# Shaping a nanobody against a HicA toxin

Our target was a bacterial HicA family toxin from a type II toxin-antitoxin system.

Target sequence: MPAITPKKILKFLRRKGFYISRQSGSHMILHHEKDATKRVTIPIHNKDLKQGTLTSILKQAGIEKKEIFKRQ

Starting nanobody, numbered sequentially along the chain: QVQLVESGGGLVQAGGSLRLSCAASGRTSSIIRMGWFRQAPGKEREFVAAIDLDLGKTYYADSVKGRFTISRDNAKNTVYLQMNSLKPEDTAVYYCAAQSLYYDGDTLIFKTYWGQGTQVTVSS

Every structure and every change in binding here was computed, not measured.

## CDR3 and the patch around target Met28

We began with L108S+F110E. Binder Leu108 sat against target Pro6, Met28 and Ile44, sharing a backbone hydrogen bond with Ile44, while binder Phe110 covered target Ile20 and Met28. The change greatly decreased predicted affinity relative to the starting design, our reference. No reliable pose emerged, probably because polar side chains suited this greasy patch poorly.

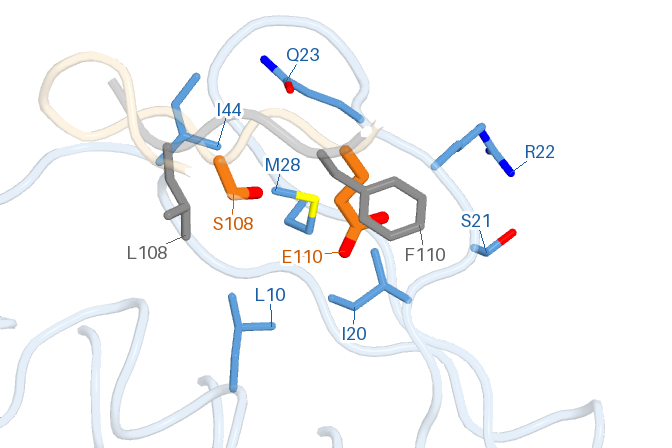
L108S+F110E overlaid on the reference pose near target Ile20, Met28 and Ile44, with old side chains gray, new ones orange and target residues blue. In every panel, a dashed line is a polar contact in that particular model; only those that persist from model to model count as bonds in the text.

Next, T107S+L108R replaced two binder residues that rested on target Ile44. It was predicted to hinder binding severely. The pose was uncertain, but arginine plausibly brought charge into a nonpolar site on an already basic target.

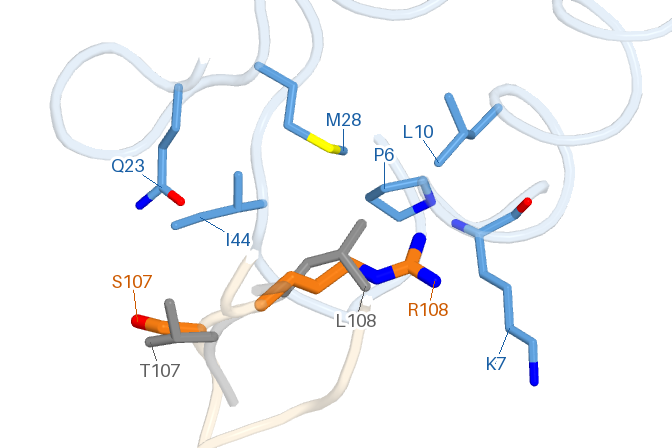
T107S+L108R near target Pro6, Lys7, Met28 and Ile44.

D106S+L108M changed the same leucine along with binder Asp106, whose backbone bonded to that of target Asn46. Its modelled affinity seemed about the same, so the reference stayed. Both backbone bonds survived, and methionine kept leucine's partners while adding target Leu10. Elsewhere, binder Arg33 and Gln99 engaged target Tyr19 and Ile20, respectively. A flexible hydrophobic chain could apparently stand in for leucine.

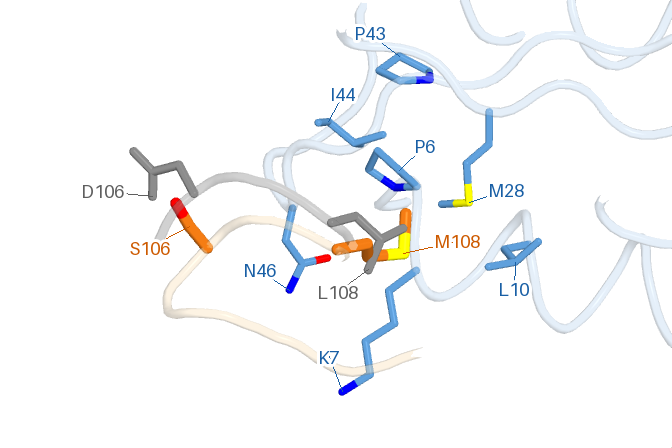
D106S+L108M near target Leu10, Met28, Ile44 and Asn46.

Y59F+L108K paired another Leu108 substitution with one at binder Tyr59, which grazed target Glu33. Computed affinity dropped steeply, and no dependable pose remained. As with arginine, burying a charge was the likely problem, though neither substitution was tested alone.

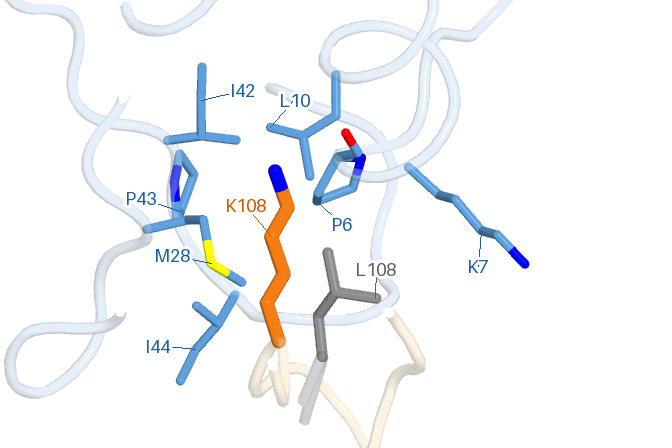
L108K overlaid on the reference pose near target Pro6, Met28 and Ile44.

Y59F+L101F repeated the tyrosine substitution and enlarged binder Leu101, which lay against target Ile20 and Met28. This pair hindered predicted binding. The ring may have crowded the patch, but there was no trustworthy structure to show it.

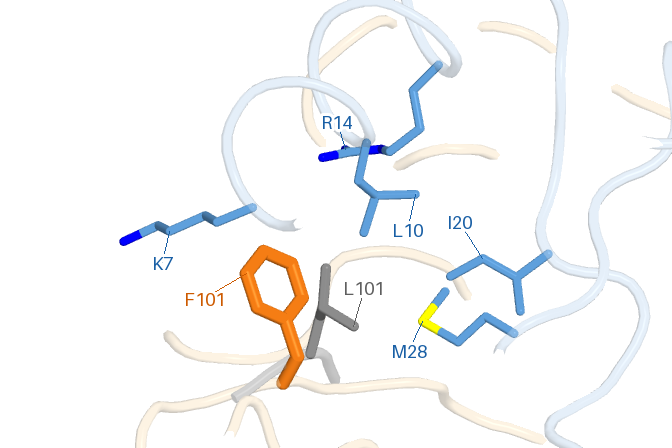
L101F near target Leu10, Ile20 and Met28.

## Target Arg14 and the surrounding binder loops

In D54Y+L101S, that leucine changed together with binder Asp54, which, like binder Asp52, formed a salt bridge with target Arg14. Predicted affinity was far lower than the reference's. The mutant could not be placed with confidence; losing both a charge pair and a hydrophobic contact was a plausible cause.

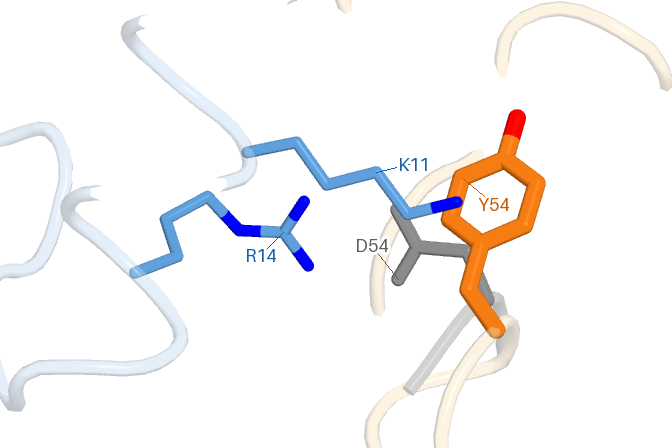
D54Y overlaid on the reference pose near target Lys11 and Arg14.

D54G+G105Y replaced the bridging aspartate and binder Gly105, which had no steady partner. The change sharply decreased computed affinity and left the pose unresolved. Glycine could not supply the salt bridge, and tyrosine may also have strained CDR3.

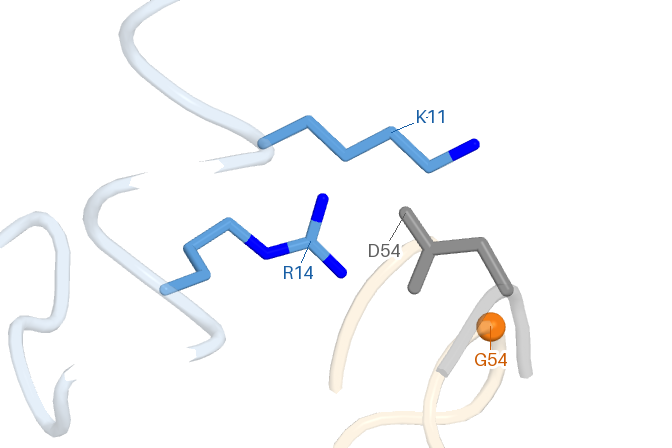
D54G near target Lys11 and Arg14.

R33W+D106L altered binder Arg33, which brushed target Tyr19, and binder Asp106, the backbone partner of target Asn46. In the model, it hindered binding badly. No convincing pose explained why, although tryptophan's bulk or an exposed leucine could have disturbed the loops.

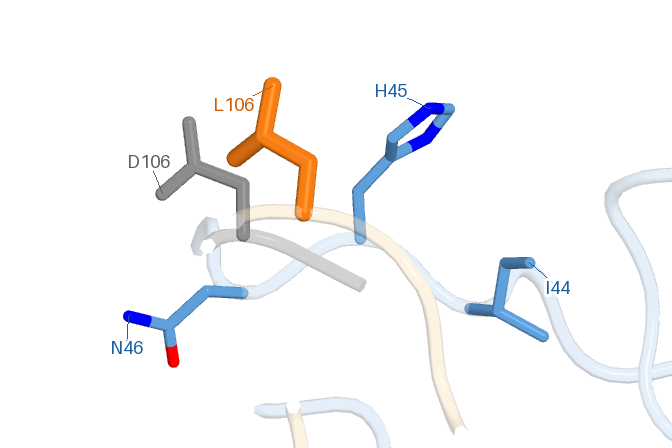
D106L overlaid on the reference pose near target Ile44, His45 and Asn46.

## The hydrophobic patch and its rim

With L108Y+F110Y, we returned to two binder residues touching target Met28. Modelled affinity appeared much lower than the reference's. The geometry was unsettled, but a larger ring at 108 and two added hydroxyls probably fitted the nonpolar surface poorly.

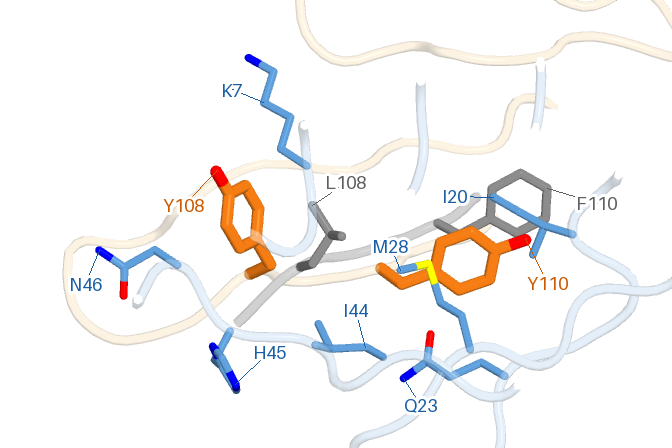
L108Y+F110Y near target Ile20, Met28 and Ile44.

At the rim, Q99V+I109F replaced binder Gln99 and Ile109, which only skimmed target Ile20 and Gln23, respectively. The change decreased predicted affinity, with no reliable pose. Such faint original contacts did not explain the loss.

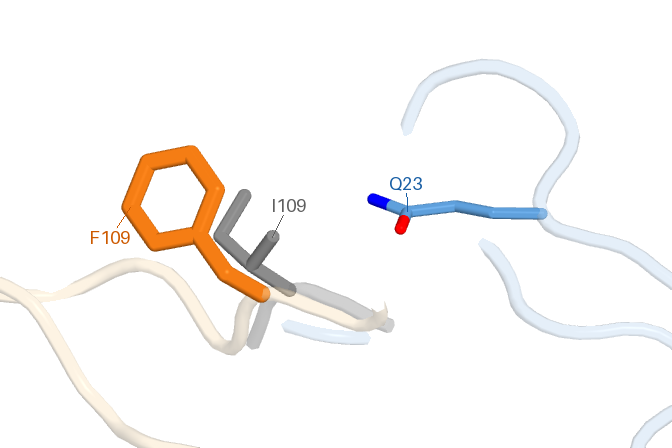
I109F near target Gln23.

L101I+L108Y changed both binder leucines that met target Met28. It was expected to hinder binding greatly, and its placement was uncertain. Tyr108 had now appeared in two large losses, suggesting a poor fit, though isoleucine's branching could also have mattered.

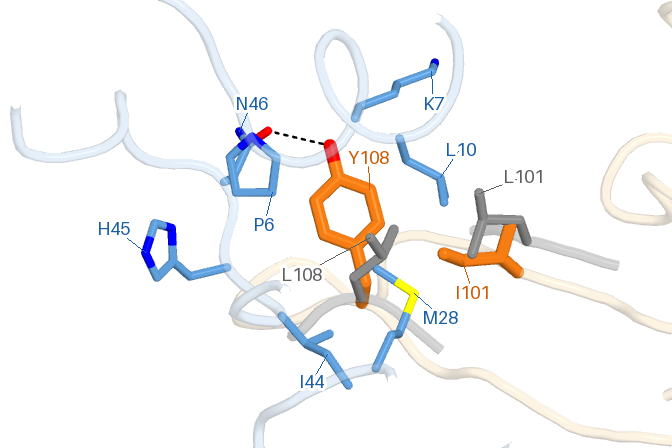
L101I+L108Y near target Pro6, Leu10, Met28 and Ile44.

## The target helix and the edges of the site

I32W+D54G changed two binder neighbours of target Arg14: Ile32, which leaned on it, and the bridging Asp54. Computed affinity fell far below the reference's. With no credible pose, we could only infer that added bulk, lost charge or both had upset the arginine's surroundings.

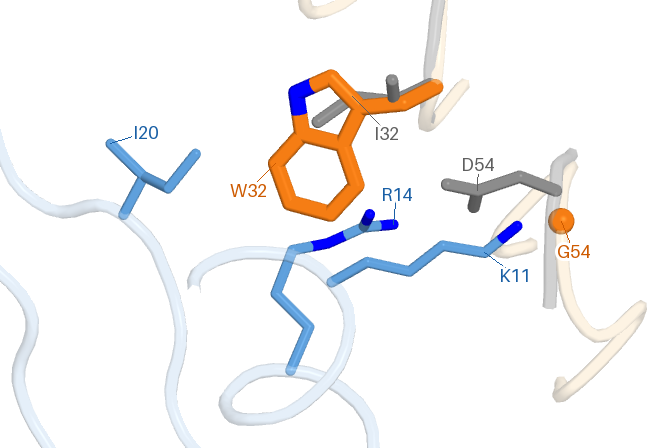
I32W+D54G overlaid on the reference pose near target Lys11, Arg14 and Ile20.

D54S+D106N neutralized the binder aspartates that contacted target Arg14 and Asn46. This decreased predicted affinity. Binder Asn106 kept the backbone bond, but Ser54 offered target Arg14 only a hydrogen bond, and binder Leu55 lost target Lys11. New contacts with target Tyr19, Ile20 and Arg22 apparently could not compensate, suggesting that the charge at 54 mattered.

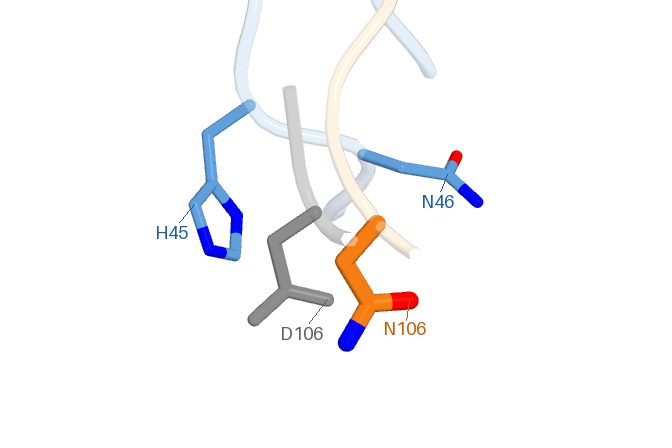
D106N near target His45 and Asn46.

Q99L+I109L revisited the binder's light contacts with target Ile20 and Gln23. It hindered modelled binding. Both leucines still only grazed those partners, and binder Phe110 gained target Arg22, so the contacts left the decline unexplained.

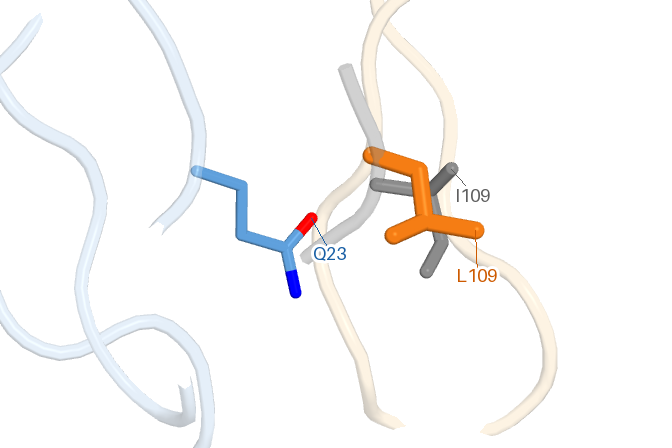
I109L near target Gln23.

D54Y+Y103N replaced the bridging aspartate and binder Tyr103, which rested against target Lys7 and Asn46. Its predicted affinity looked far lower than the reference's. No firm pose emerged; presumably the binder missed the salt bridge, the broad aromatic contact or both.

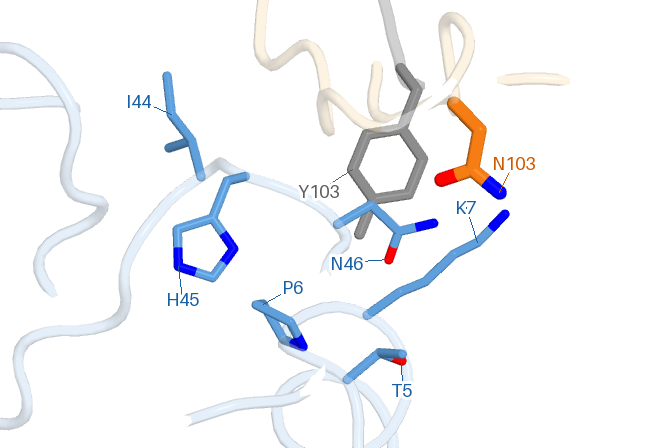
Y103N near target Pro6, Lys7 and Asn46.

L55F+Y59Q changed binder Leu55, which lay across target Lys11, Arg14 and Arg15, and binder Tyr59, at the edge of target Glu33. The change greatly increased predicted affinity, and this mutant became the reference. Phe55 kept all three partners, perhaps covering their long side chains more fully. Gln59 hydrogen-bonded to target Tyr19 and nestled against it and Glu33.

Elsewhere, binder Arg33 met target Tyr19, binder Gln99 bonded to target Ile20's backbone, and binder Thr107 bonded to target His45, while binder Lys57 lost its salt bridge with target Glu33. Either substitution, or both, could have driven the gain.

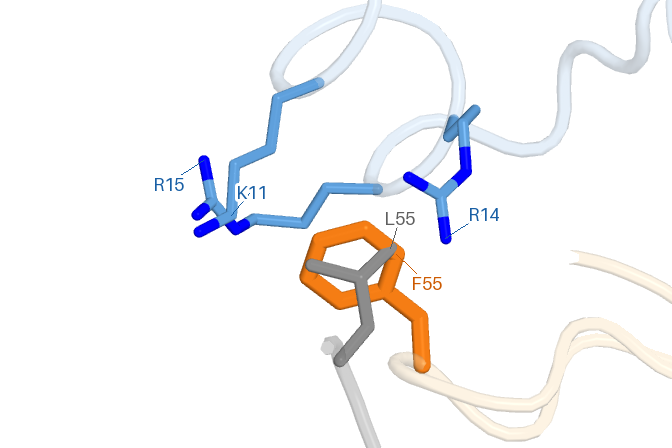
L55F near target Lys11, Arg14 and Arg15.

On that background, F55D+T107I replaced the phenylalanine on the target helix and binder Thr107, which touched target Ile44 and bonded to His45. The pair strongly hindered computed binding. Asp55 scarcely reached target Arg15, and Ile107 kept both neighbours without the hydrogen bond. Despite its positive charge, this stretch of helix seemed to favor a nonpolar cover at binder position 55, though the lost bond may have contributed.

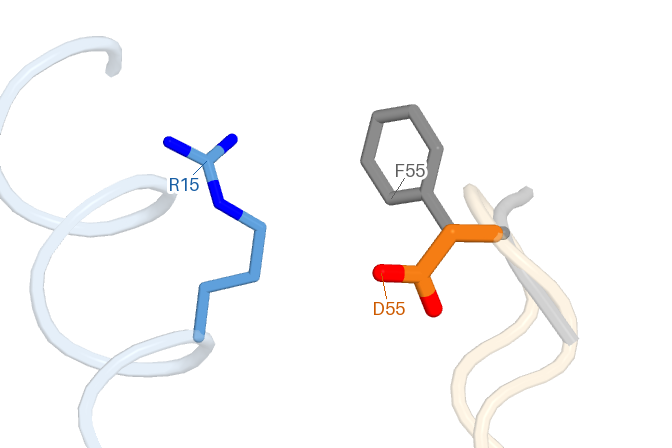
F55D near target Arg15, with the old binder overlaid on the new pose.

## Around target Tyr19, Ile20 and Glu33

R33H+Q99I replaced binder Arg33, now resting on target Tyr19, and binder Gln99, bonded to target Ile20's backbone. Modelled affinity seemed far lower than the reference's, and the pose was unreliable. Isoleucine's side chain could not make that bond, and histidine may have been too short to replace arginine.

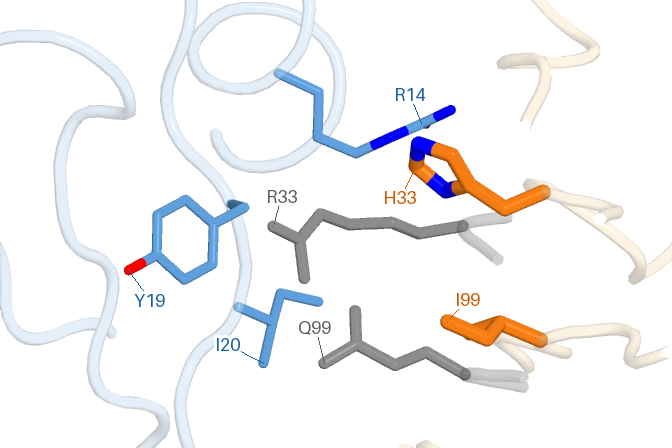
R33H+Q99I near target Arg14, Tyr19 and Ile20.

K57S+F110A shortened binder Lys57, by then against target Gly17, and binder Phe110, against target Ile20 and Arg22. The change increased predicted affinity and was carried forward. Ser57 hydrogen-bonded to target Glu33, while Ala110 kept target Ile20 and gained a backbone hydrogen bond to Gln23. Binder Thr58 added a backbone bond to target Lys34, and binder Leu101 shifted from target Ile20 to Met28. Smaller side chains may have let the loops settle closer.

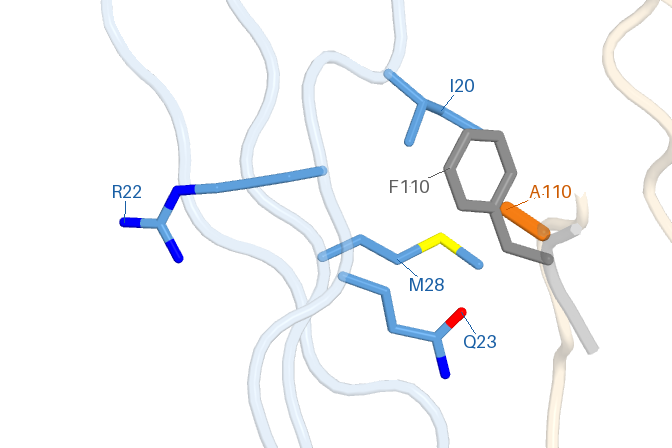
F110A near target Ile20, Arg22, Gln23 and Met28.

## The whole interface

The best design carried L55F+K57S+Y59Q+F110A. It was predicted to bind far better than the start, with a confidently modelled interface.

Final sequence: QVQLVESGGGLVQAGGSLRLSCAASGRTSSIIRMGWFRQAPGKEREFVAAIDLDFGSTQYADSVKGRFTISRDNAKNTVYLQMNSLKPEDTAVYYCAAQSLYYDGDTLIAKTYWGQGTQVTVSS

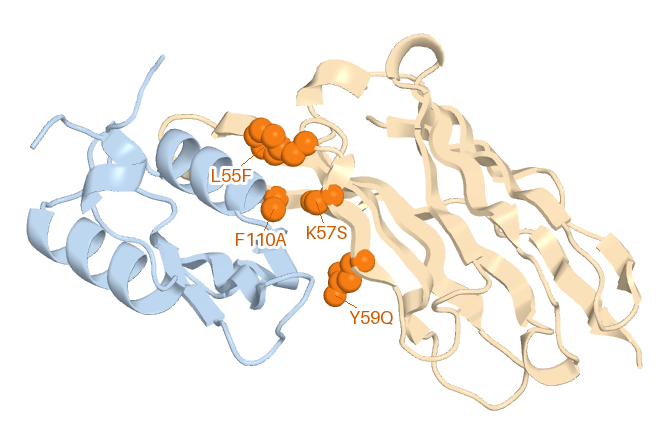
The final complex, with the target pale blue, the binder pale orange and side chains that differ from the start as orange spheres.

So what did this target want? At its helix, the predictions favored binder Asp52 and Asp54 pairing with target Arg14, binder Ile32 alongside, and a large hydrophobic residue at 55, phenylalanine in the best design. On the patch around target Met28, they favored leucine at binder position 101 and leucine or methionine at 108, with a backbone bond to target Ile44. Binder Tyr103 covered target Lys7 nearby.

Around the rim, they favored polar binder residues: Arg33 and Gln59 at target Tyr19, Ser57 at target Glu33, Gln99 at target Ile20's backbone, and Thr107 at target His45. Alanine sufficed at 110, at least alongside Ser57.

Because substitutions always came in pairs, each preference remained an inference. With that caution, the predictions argued against removing the binder's charge at 54, putting aspartate at 55, making 99 hydrophobic, or giving 108 a serine, a tyrosine or a positive charge.